# Redesigning a minibinder against acetaldehyde dehydrogenase

The target was an acetaldehyde dehydrogenase from Actinomycetes, or possibly one domain of it. Its binding site combined an exposed β-strand with neighbouring helices and loops. The binder was a 68-residue miniprotein. All structures and outcomes were computed from models of the interface rather than measured by experiment.

Target sequence: MDVEHELVRENPPESGAQAHARPLRALITRAAADLLVKLQERHGPVMFHQSGGCCDGSSPMCYPAGEFIVGDRDVLLGVLDVGTGVPVWISGPQFEAWKHTQLVIDVVAGRGGGFSLEAPEGVRFLSRGRAFTEDENRLLAQSPPLTGADYDRGERPAPGGTHVVAQAIDACPLPGAPRV

Starting binder sequence: MKKLFRIELKVGDKIYKAVLDEDGKAYLEDEDGIEYSKMTFSELLKWLQKRSGKEVYIDFNFREYEER

Modelled complex:
Amino acid sequence: MDVEHELVRENPPESGAQAHARPLRALITRAAADLLVKLQERHGPVMFHQSGGCCDGSSPMCYPAGEFIVGDRDVLLGVLDVGTGVPVWISGPQFEAWKHTQLVIDVVAGRGGGFSLEAPEGVRFLSRGRAFTEDENRLLAQSPPLTGADYDRGERPAPGGTHVVAQAIDACPLPGAPRV
Amino acid sequence: MKKLFRIELKVGDKIYKAVLDEDGKAYLEDEDGIEYSKMTFSELLKWLQKRSGKEVYIDFNFREYEER
């Protein structure tokens, strides 16, 4: 399986250039968003951390906000427009490995990992993805996401964006991850 | 310490199996079960996009495992 090696090159920012809407790095399905609303009602503000070290399937972990310590090199993928807003963090190393995918948080039958808030509900959050196009990657490279260090300095992402999608990845009925 | 985990990639009607390690390298499984190219995950995704002309979808749902 040979692949022509091709380096991903970041273009310099172009001030005043025509900008297409930069794709969001994190989305959520309606089913998962509906669950998040219920979790917010029960637990107050919540957050996601996409861990590379989770026990089962590299699941996005859902924690009460403030109970998970965001590291300086963790990366904020976005803030989902669900309830009061749900930040989605990922470790720095995991971001470098996954940054070329649009993360889509879905929910399926099963049991969430360890301390993840959905586990008692008999379901689990999972990450699905869509590979960004070359053009999308170019746009995203022009505006790196905030890190935990940036956040500690008081930087916050611009509000907005439509993060909720009607269906889990419209074209991706992958085995082993049935819908809730 | 977790080292590897399996992912599935959907490109049109085809499903590819790959192994993603903790350093961000991806190994596409072939019919021999052995992967020899050194691709980053990004390089694998781009290769599949170029080869197919289609979007590539990923399921990160597979269990992590360690190589011996």
């Amino acid at each position: 399986m040979d692949v022509e090696h091709e380096l991903v090159r970041e273009n310099p920012p172009e001030s005043g250039a025509q900008a297409h809407a930069r794709p969001l790095r994190a989305l959520i399905t309606r089913a998962a968003a509906d669950l998040l609303v219920k979790l917010q009602e029960r637990h107050g503000p919540v957050m996601f951390h996409q861990s590379g070290g989770c026990c089962d399937g590299s699941s996005p972990m859902c924690y009460p906000a403030g109970e998970f310590i965001v590291g300086d090199r963790d990366v904020l993928l976005g803030v989902l427009d669900v309830g009061t807003g749900v930040p989605v963090w990922i470790s720095g190393p995991q971001f470098e490995a996954w940054k070329h995918t649009q993360l889509v948080i879905d929910v399926v039958a099963g049991r969430g990992g360890g301390f993840s808030l959905e586990a008692p509900e008999g379901v689990r959050f999972l990450s699905r993805g869509r590979a960004f196009t070359e053009d999308e990657n170019r746009l995203l490279a022009q505006s790196p996401p905030l890190t935990g260090a940036d956040y500690d300095r008081g930087e916050r992402p611009a509000p907005g964006g439509t993060h909720v999608v009607a269906q889990a990845i419209d074209a991706c009925p992958l085995p082993g991850a049935p819908r809730v | 310490m977790k080292k590897l985990f399996r992912i599935e990639l959907k490109v049109g009607d085809k499903i590819y199996k790959a192994v993603l390690d903790e350093d961000g390298k991806a190994y596409l499984e072939d019919e021999d079960g052995i992967e020899y190219s050194k691709m980053t995950f990004s390089e694998l995704l781009k290769w599949l996009q170029k080869r197919s002309g289609k979007e590539v979808y990923i399921d990160f749902n597979f269990r992590e495992y360690e190589e011996r």

In the starting model, the binder's fourth strand and the loop after it ran along target residues Ser127 to Ala131, paired through backbone hydrogen bonds. The binder's helix lay against the target's Trp98, His100 and Thr101. Each variant was made from, and compared with, the best design so far, called the current lead. All replacements were in the binder.

## 1. Phe41Tyr + Ile58Tyr

This variant scored far below the starting design. Phe41, in the helix, had rested against target Trp98 and Thr101, while Ile58, in the fourth strand, had fitted against target Thr101 and Gly129 to Ala131. No reliable binding pose emerged. Added bulk and hydroxyl groups may have crowded these closely packed positions, though either tyrosine could have been responsible.

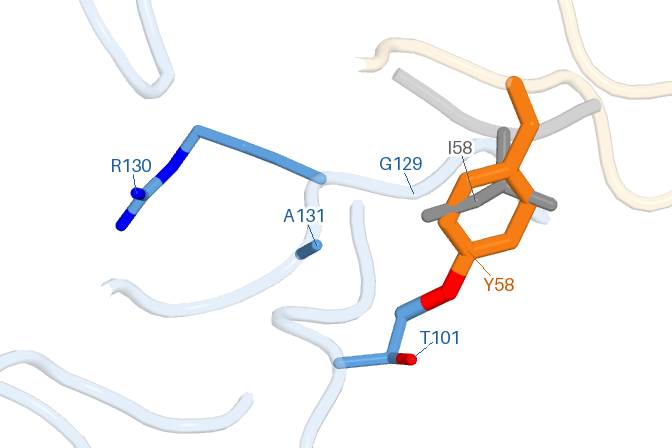
Ile58Tyr beside target Thr101, Gly129, Arg130 and Ala131, with the old side chain gray, the new one orange and target residues blue. Here and below, any dashes link polar atoms that lie close in one sampled model; only those that persist from model to model count as bonds in the text.

## 2. Leu45Arg + Asn61Ser

These replacements were expected to reduce affinity greatly. Leu45, in the helix, had touched target Ala131, and Asn61, in the loop after the fourth strand, had hydrogen-bonded to target Arg124 and lain against Leu126. The variant could not be placed with confidence. A long, charged arginine plausibly suited the nonpolar contact poorly, but its effect was not separated from the serine's.

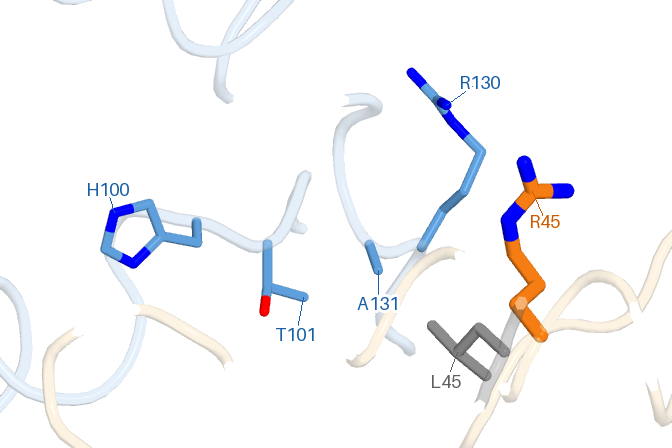
Leu45Arg near target His100, Thr101, Arg130 and Ala131.

## 3. Gly24Ile + Ile58Ser

The pair scored far below the current lead. Gly24, in the third strand, had only grazed target Ala97, and the new complex was too uncertain to interpret. Serine would have removed most of the nonpolar surface at position 58. Together with variant 1, this suggested a need for a medium-sized hydrophobic residue there, although replacing a glycine could also have strained the binder's fold.

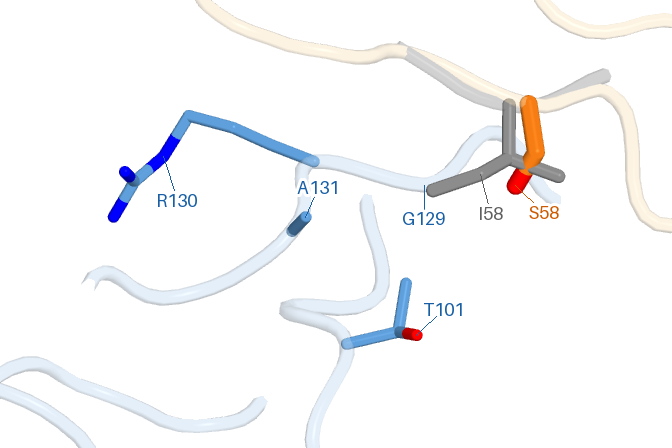
Ile58Ser beside target Thr101, Gly129, Arg130 and Ala131.

## 4. Phe5Tyr + Lys46Leu

This variant scored about level with the current lead. In a shifted pose, position 5 of the first strand exchanged target Trp98 for Cys55. Leu46 reached target His100 from the helix, where the lysine had lacked a steady partner, and binder Lys50 gained a salt bridge to target Glu134. The new contacts brought no net advantage, and neither replacement was kept.

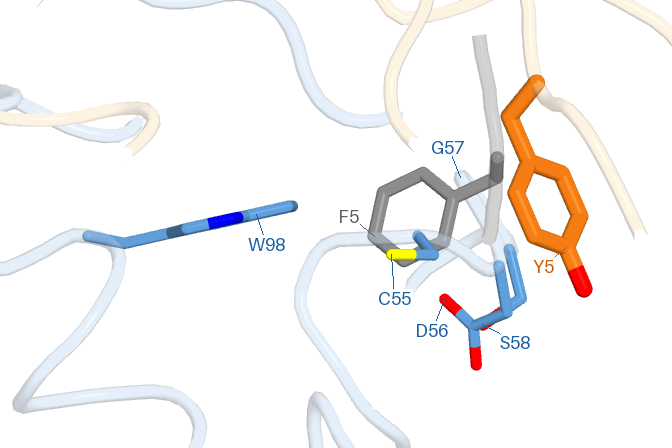
Phe5Tyr with target Cys55 to Ser58 and Trp98.

## 5. Glu43Ile + Glu55Arg

A reduction in affinity was expected for this pair. Helix position 43 had no steady target contact in either form. Glu55, just before the fourth strand, had formed a salt bridge with target Arg130; its replacement put two positive charges close together, although it also paired with target Glu136. The pose moved, separating binder Phe41 from target Trp98 and breaking the hydrogen bond from binder Ser42 to target His100. Charge repulsion was the likelier cause.

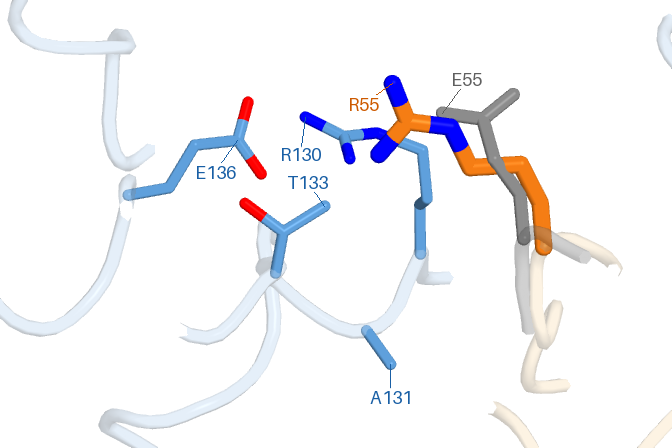
Glu55Arg with target Arg130, Ala131, Thr133 and Glu136.

## 6. Leu45Ile + Arg51Leu

These helix replacements left predicted affinity essentially unchanged. Ile45 lay against target His100 instead of Ala131, while position 51 still had no lasting contact. As the binder shifted, its Phe41 also reached target His100, but its Ser42 lost the hydrogen bond to that residue. Position 45 thus appeared to tolerate another aliphatic side chain. The starting design remained the current lead.

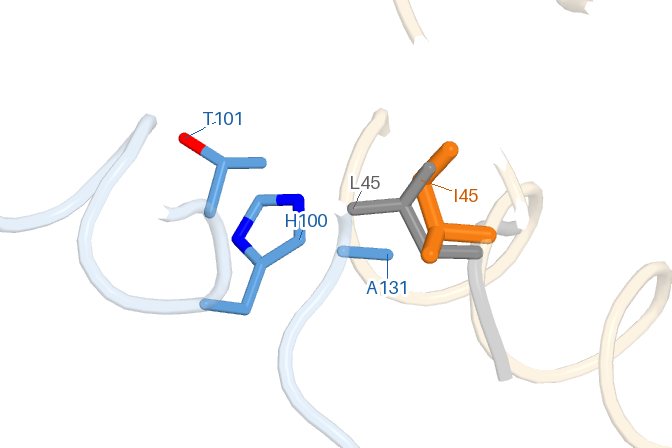
Leu45Ile near target His100, Thr101 and Ala131.

## 7. Tyr57Phe + Asn61Gly

This variant scored above the starting design and became the current lead. Tyr57, in the fourth strand, had touched target Arg130, Ile169 and Cys172; in the adjusted pose, phenylalanine kept only the Arg130 contact. Gly61 gave up the hydrogen bond to target Arg124 and merely brushed target Ser58, Leu126 and Ser127.

The contacts did not explain the gain. Glycine can adopt backbone angles unfavorable to most residues and may have let the loop settle more comfortably, but neither replacement was tested alone. Both were carried forward.

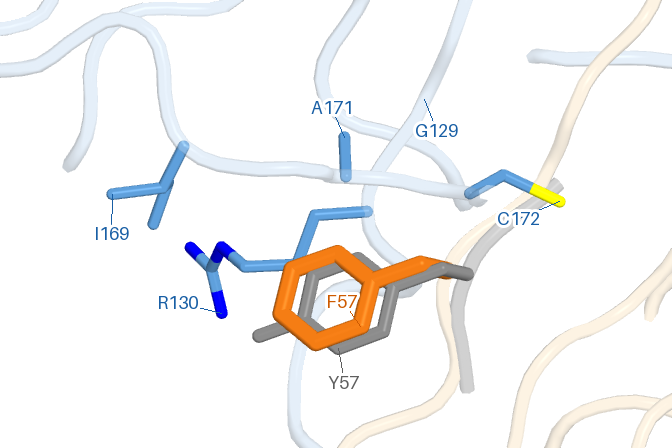
Tyr57Phe with target Arg130, Ile169 and Cys172.

## 8. Phe62Asp + Tyr65Ala

The result was a score comparable to that of the current lead. Both positions lay in the binder's C-terminal tail. Phe62 had made no steady contact, and aspartate only skimmed target Gly57, Ser58 and Arg124. Alanine removed Tyr65's faint touch on target Arg124. Both rings seemed dispensable in this design, but the replacements were not adopted.

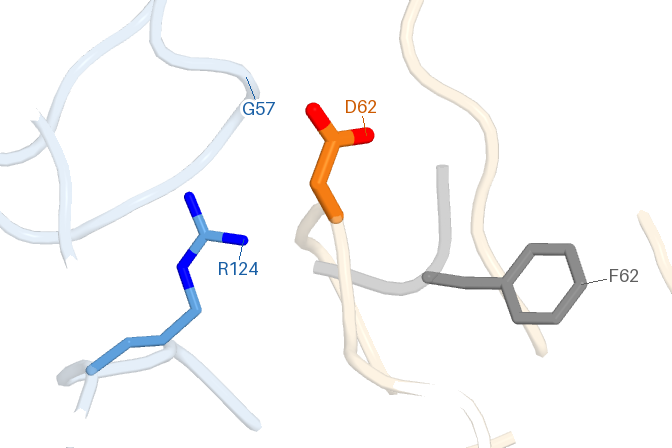
Phe62Asp near target Gly57 and Arg124, with the old binder laid onto the new pose.

## 9. Glu55Met + Phe57Leu

This combination scored below the current lead. Met55 lay against target Arg130 and Cys172 but could not preserve the salt bridge. Leu57 left target Arg130 for Ile169 and Cys172, and the shifted pose brought binder Gln49 against target Ala131. The arginine had lost both its charge partner and an aromatic neighbour, and the added packing apparently did not compensate.

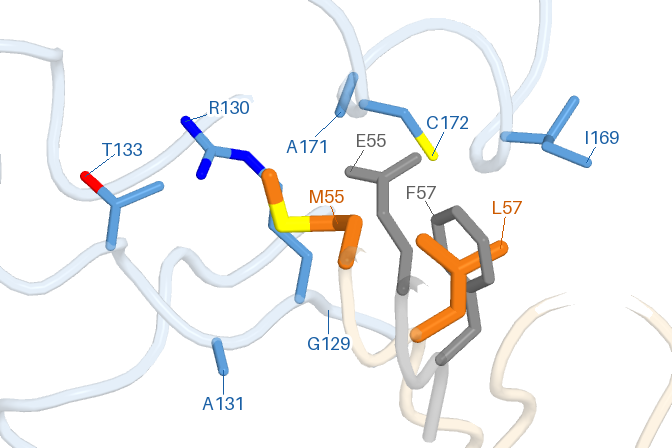
Glu55Met and Phe57Leu around target Arg130, Ile169 and Cys172.

## 10. Leu9Tyr + Asp59Val

A large loss of affinity was expected from these replacements. Leu9, in the first strand, had no steady target contact, whereas Asp59, in the fourth, had formed a salt bridge with target Arg128. The variant found no dependable pose. Valine could not maintain that charge pair, and tyrosine may separately have disturbed the binder's own packing.

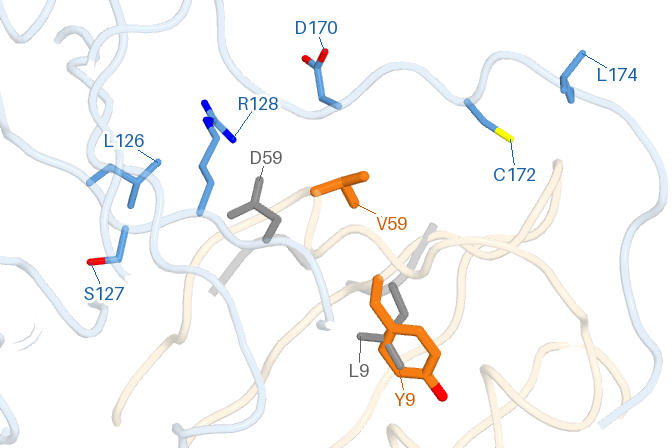
Leu9Tyr and Asp59Val with target Leu126 to Arg128, Cys172 and Leu174.

## 11. Asp59Tyr + Phe60Tyr

The two tyrosines scored below the current lead. Tyr59 traded the salt bridge to target Arg128 for contact with Leu174 and Pro175. Phe60, just beyond the fourth strand, had nestled among target Trp98, Leu103, Ser127 and Arg128, with backbone hydrogen bonds to Ser58 and Ser127. In the altered pose, Tyr60 only brushed target Ser58 and Leu174. This end of the paired strand appeared to have come loose, through either replacement or both.

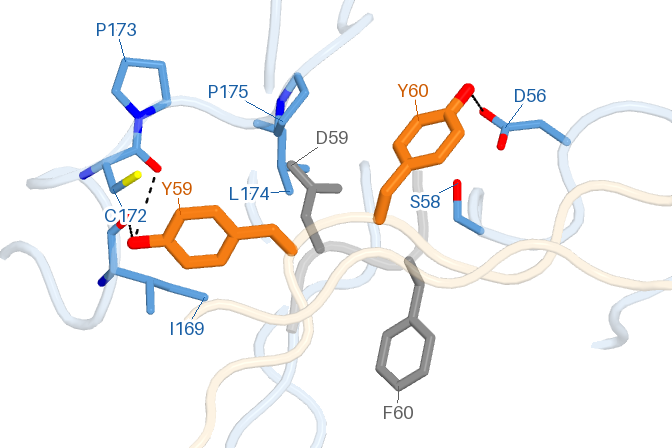
Asp59Tyr and Phe60Tyr with target Asp56, Ser58, Leu174 and Pro175.

## 12. Leu9Asn + Tyr65Met

This variant scored far below the current lead. Position 9 still had no steady target contact, Met65 lost a marginal one with target Arg124, and binder Phe60 gained contact with target Gly129. Such small differences did not account for the drop. Because position 65 had tolerated alanine, and both variants replacing Leu9 fared very poorly, the leucine may have been supporting the binder's fold.

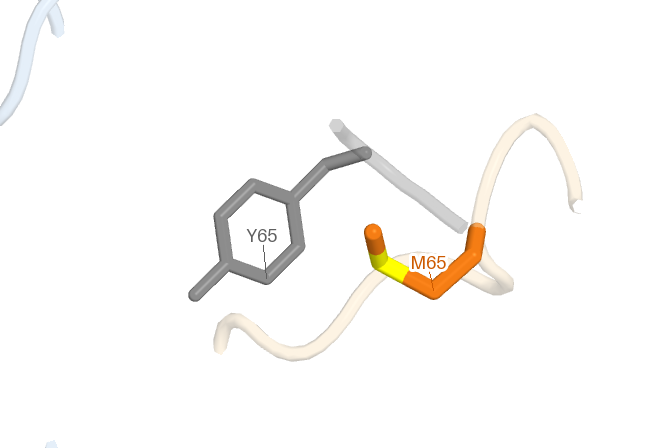
Tyr65Met, with the old binder laid onto the new pose and no target residue close enough to be drawn.

## 13. Phe5Gln + Ser42Asn

These replacements were expected to enhance affinity, and the variant became the current lead. Phe5 had by now come to rest on target Gly57, a contact that glutamine preserved. Ser42 had simply lain against target His100; Asn42 kept that contact and hydrogen-bonded to the backbone of target Glu96 and His100. With the change in pose, binder Leu45 reached target His100 and binder Lys46 formed a salt bridge with target Glu134.

The longer amide side chain may have secured the helix by reaching backbone groups that serine had missed, although Gln5 could have contributed. Both were carried forward.

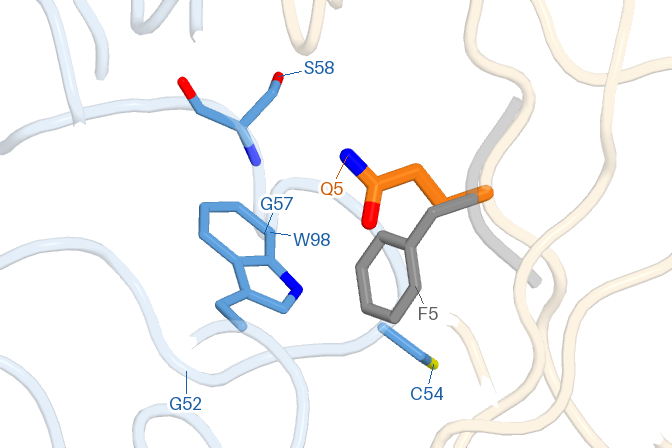
Phe5Gln with target Gly52, Cys54, Gly57, Ser58 and Trp98.

## 14. Lys46Arg + Tyr65Glu

No appreciable change in affinity was expected here. Although the pose shifted, Arg46 reproduced lysine's packing and salt bridge with target Glu134, as might be anticipated for another long, positive side chain. Glu65 lost the hydrogen bond that Tyr65 had come to make with the backbone of target Cys54, at no evident cost. The current lead was retained.

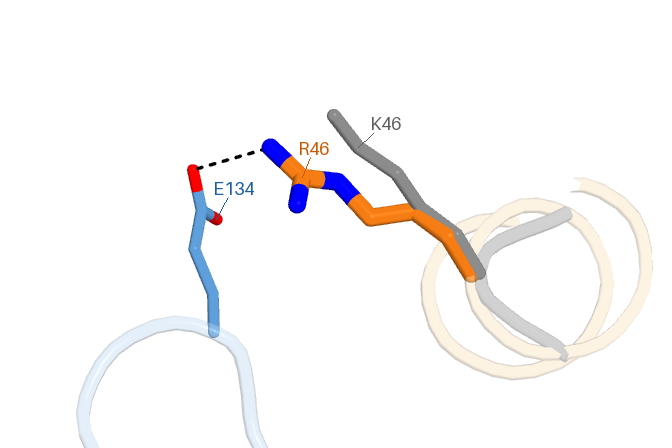
Lys46Arg beside target Glu134.

## 15. Glu8Gln + Val56Arg

The variant scored far below the current lead. Glu8, in the first strand, had barely reached target Pro175, while Val56 had begun the strand pairing with a backbone hydrogen bond to target Ala131. No convincing pose was obtained. Arginine could in principle make the same backbone bond, so any damage from it probably came from its bulk, its charge or the loss of valine's strong preference for strands. The milder Glu8Gln could not be excluded.

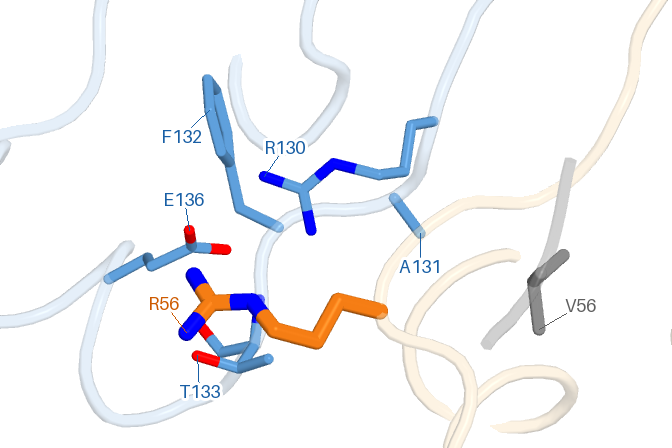
Val56Arg near target Arg130 to Thr133 and Glu136, with the variant laid onto the earlier design's pose.

## 16. Asp59Lys + Phe62Met

This pair was expected to reduce affinity. Lys59 scarcely touched target Arg128, the aspartate's former salt-bridge partner. Phe62 had lain against target Ser59 and Arg124 in the current lead, whereas methionine met target Leu126. The pose changed, and binder Phe60 lost its backbone hydrogen bond to target Ser127. As in variants 10 and 11, removing the acid accompanied a poorer result, suggesting that it helped hold the strand in place.

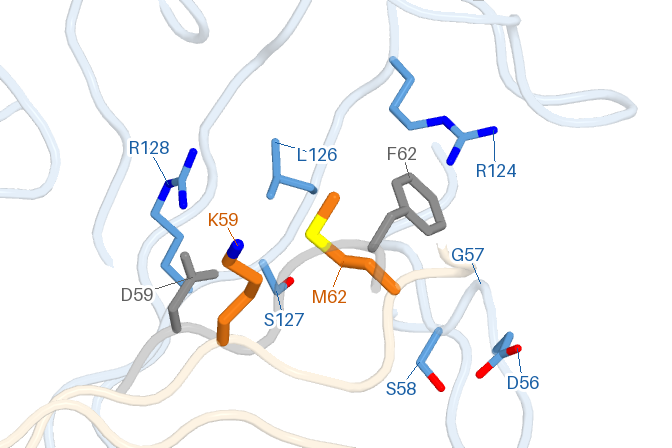
Asp59Lys and Phe62Met with target Arg124, Leu126, Ser127 and Arg128.

## 17. Phe57Leu + Phe60Tyr

These replacements scored below the current lead. Leu57 kept contact with target Arg130 but lost Cys172, which Phe57 had reached in this lead. Tyr60 retained phenylalanine's contacts and added a hydrogen bond to target Thr101. The pose shifted, however, and the helix lost the links from its Asn42 and Leu45 to target His100 and from its Lys46 to target Glu134. A local gain seemed to have been outweighed by losses elsewhere, though neither replacement could be singled out.

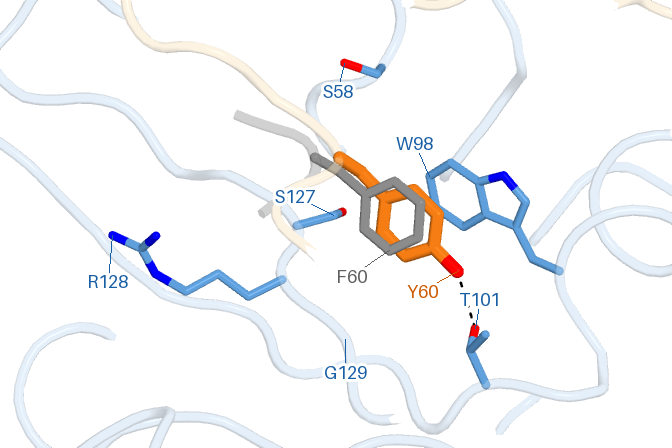
Phe60Tyr with target Trp98, Thr101, Ser127 and Arg128.

## The final design

Variant 13 was the best overall. It carried Phe5Gln + Ser42Asn + Tyr57Phe + Asn61Gly, scored far above the starting design and had a confidently predicted interface.

Final binder sequence: MKKLQRIELKVGDKIYKAVLDEDGKAYLEDEDGIEYSKMTFNELLKWLQKRSGKEVFIDFGFREYEER

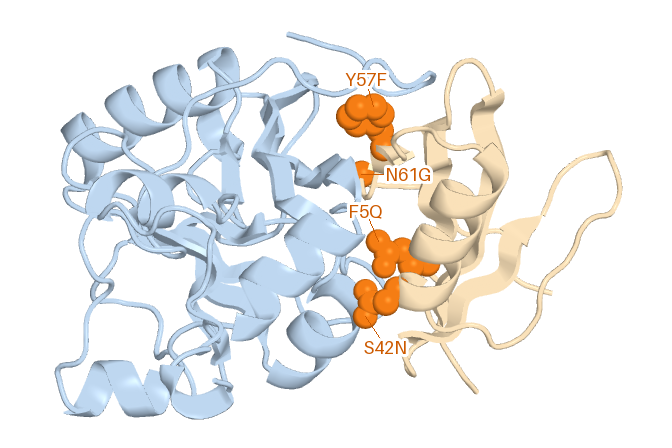
The final complex, with the target pale blue, the binder pale orange and side chains that differ from the start shown as orange spheres.

## What the predictions favored at this site

The predictions favored a binder strand paired with the target's, through backbone bonds from Val56, Ile58 and Phe60 to target Ala131, Gly129 and Ser127. Acids at binder positions 55 and 59 matched target Arg130 and Arg128. The preferred design had compact, branched hydrophobic residues at 56 and 58, phenylalanines at 57 and 60 against target Arg130 and Trp98 respectively, and glycine at 61.

Along the binder's helix, the models favored Phe41 against target Trp98, an amide at 42 reaching the backbone of target Glu96 and His100, and leucine or isoleucine at 45. Either lysine or arginine at 46 paired with target Glu134. Binder position 5 did not need an aromatic ring, and the tail at 62 and 65 appeared tolerant.

Since replacements were always tested in pairs, the cautions remained inferences. The predictions argued against removing or reversing either acid, putting arginine at 45 or 56, making position 58 much larger or smaller, and using leucine at 57 or tyrosine at 60. They also favored preserving binder Leu9, even though it made no steady contact with the target.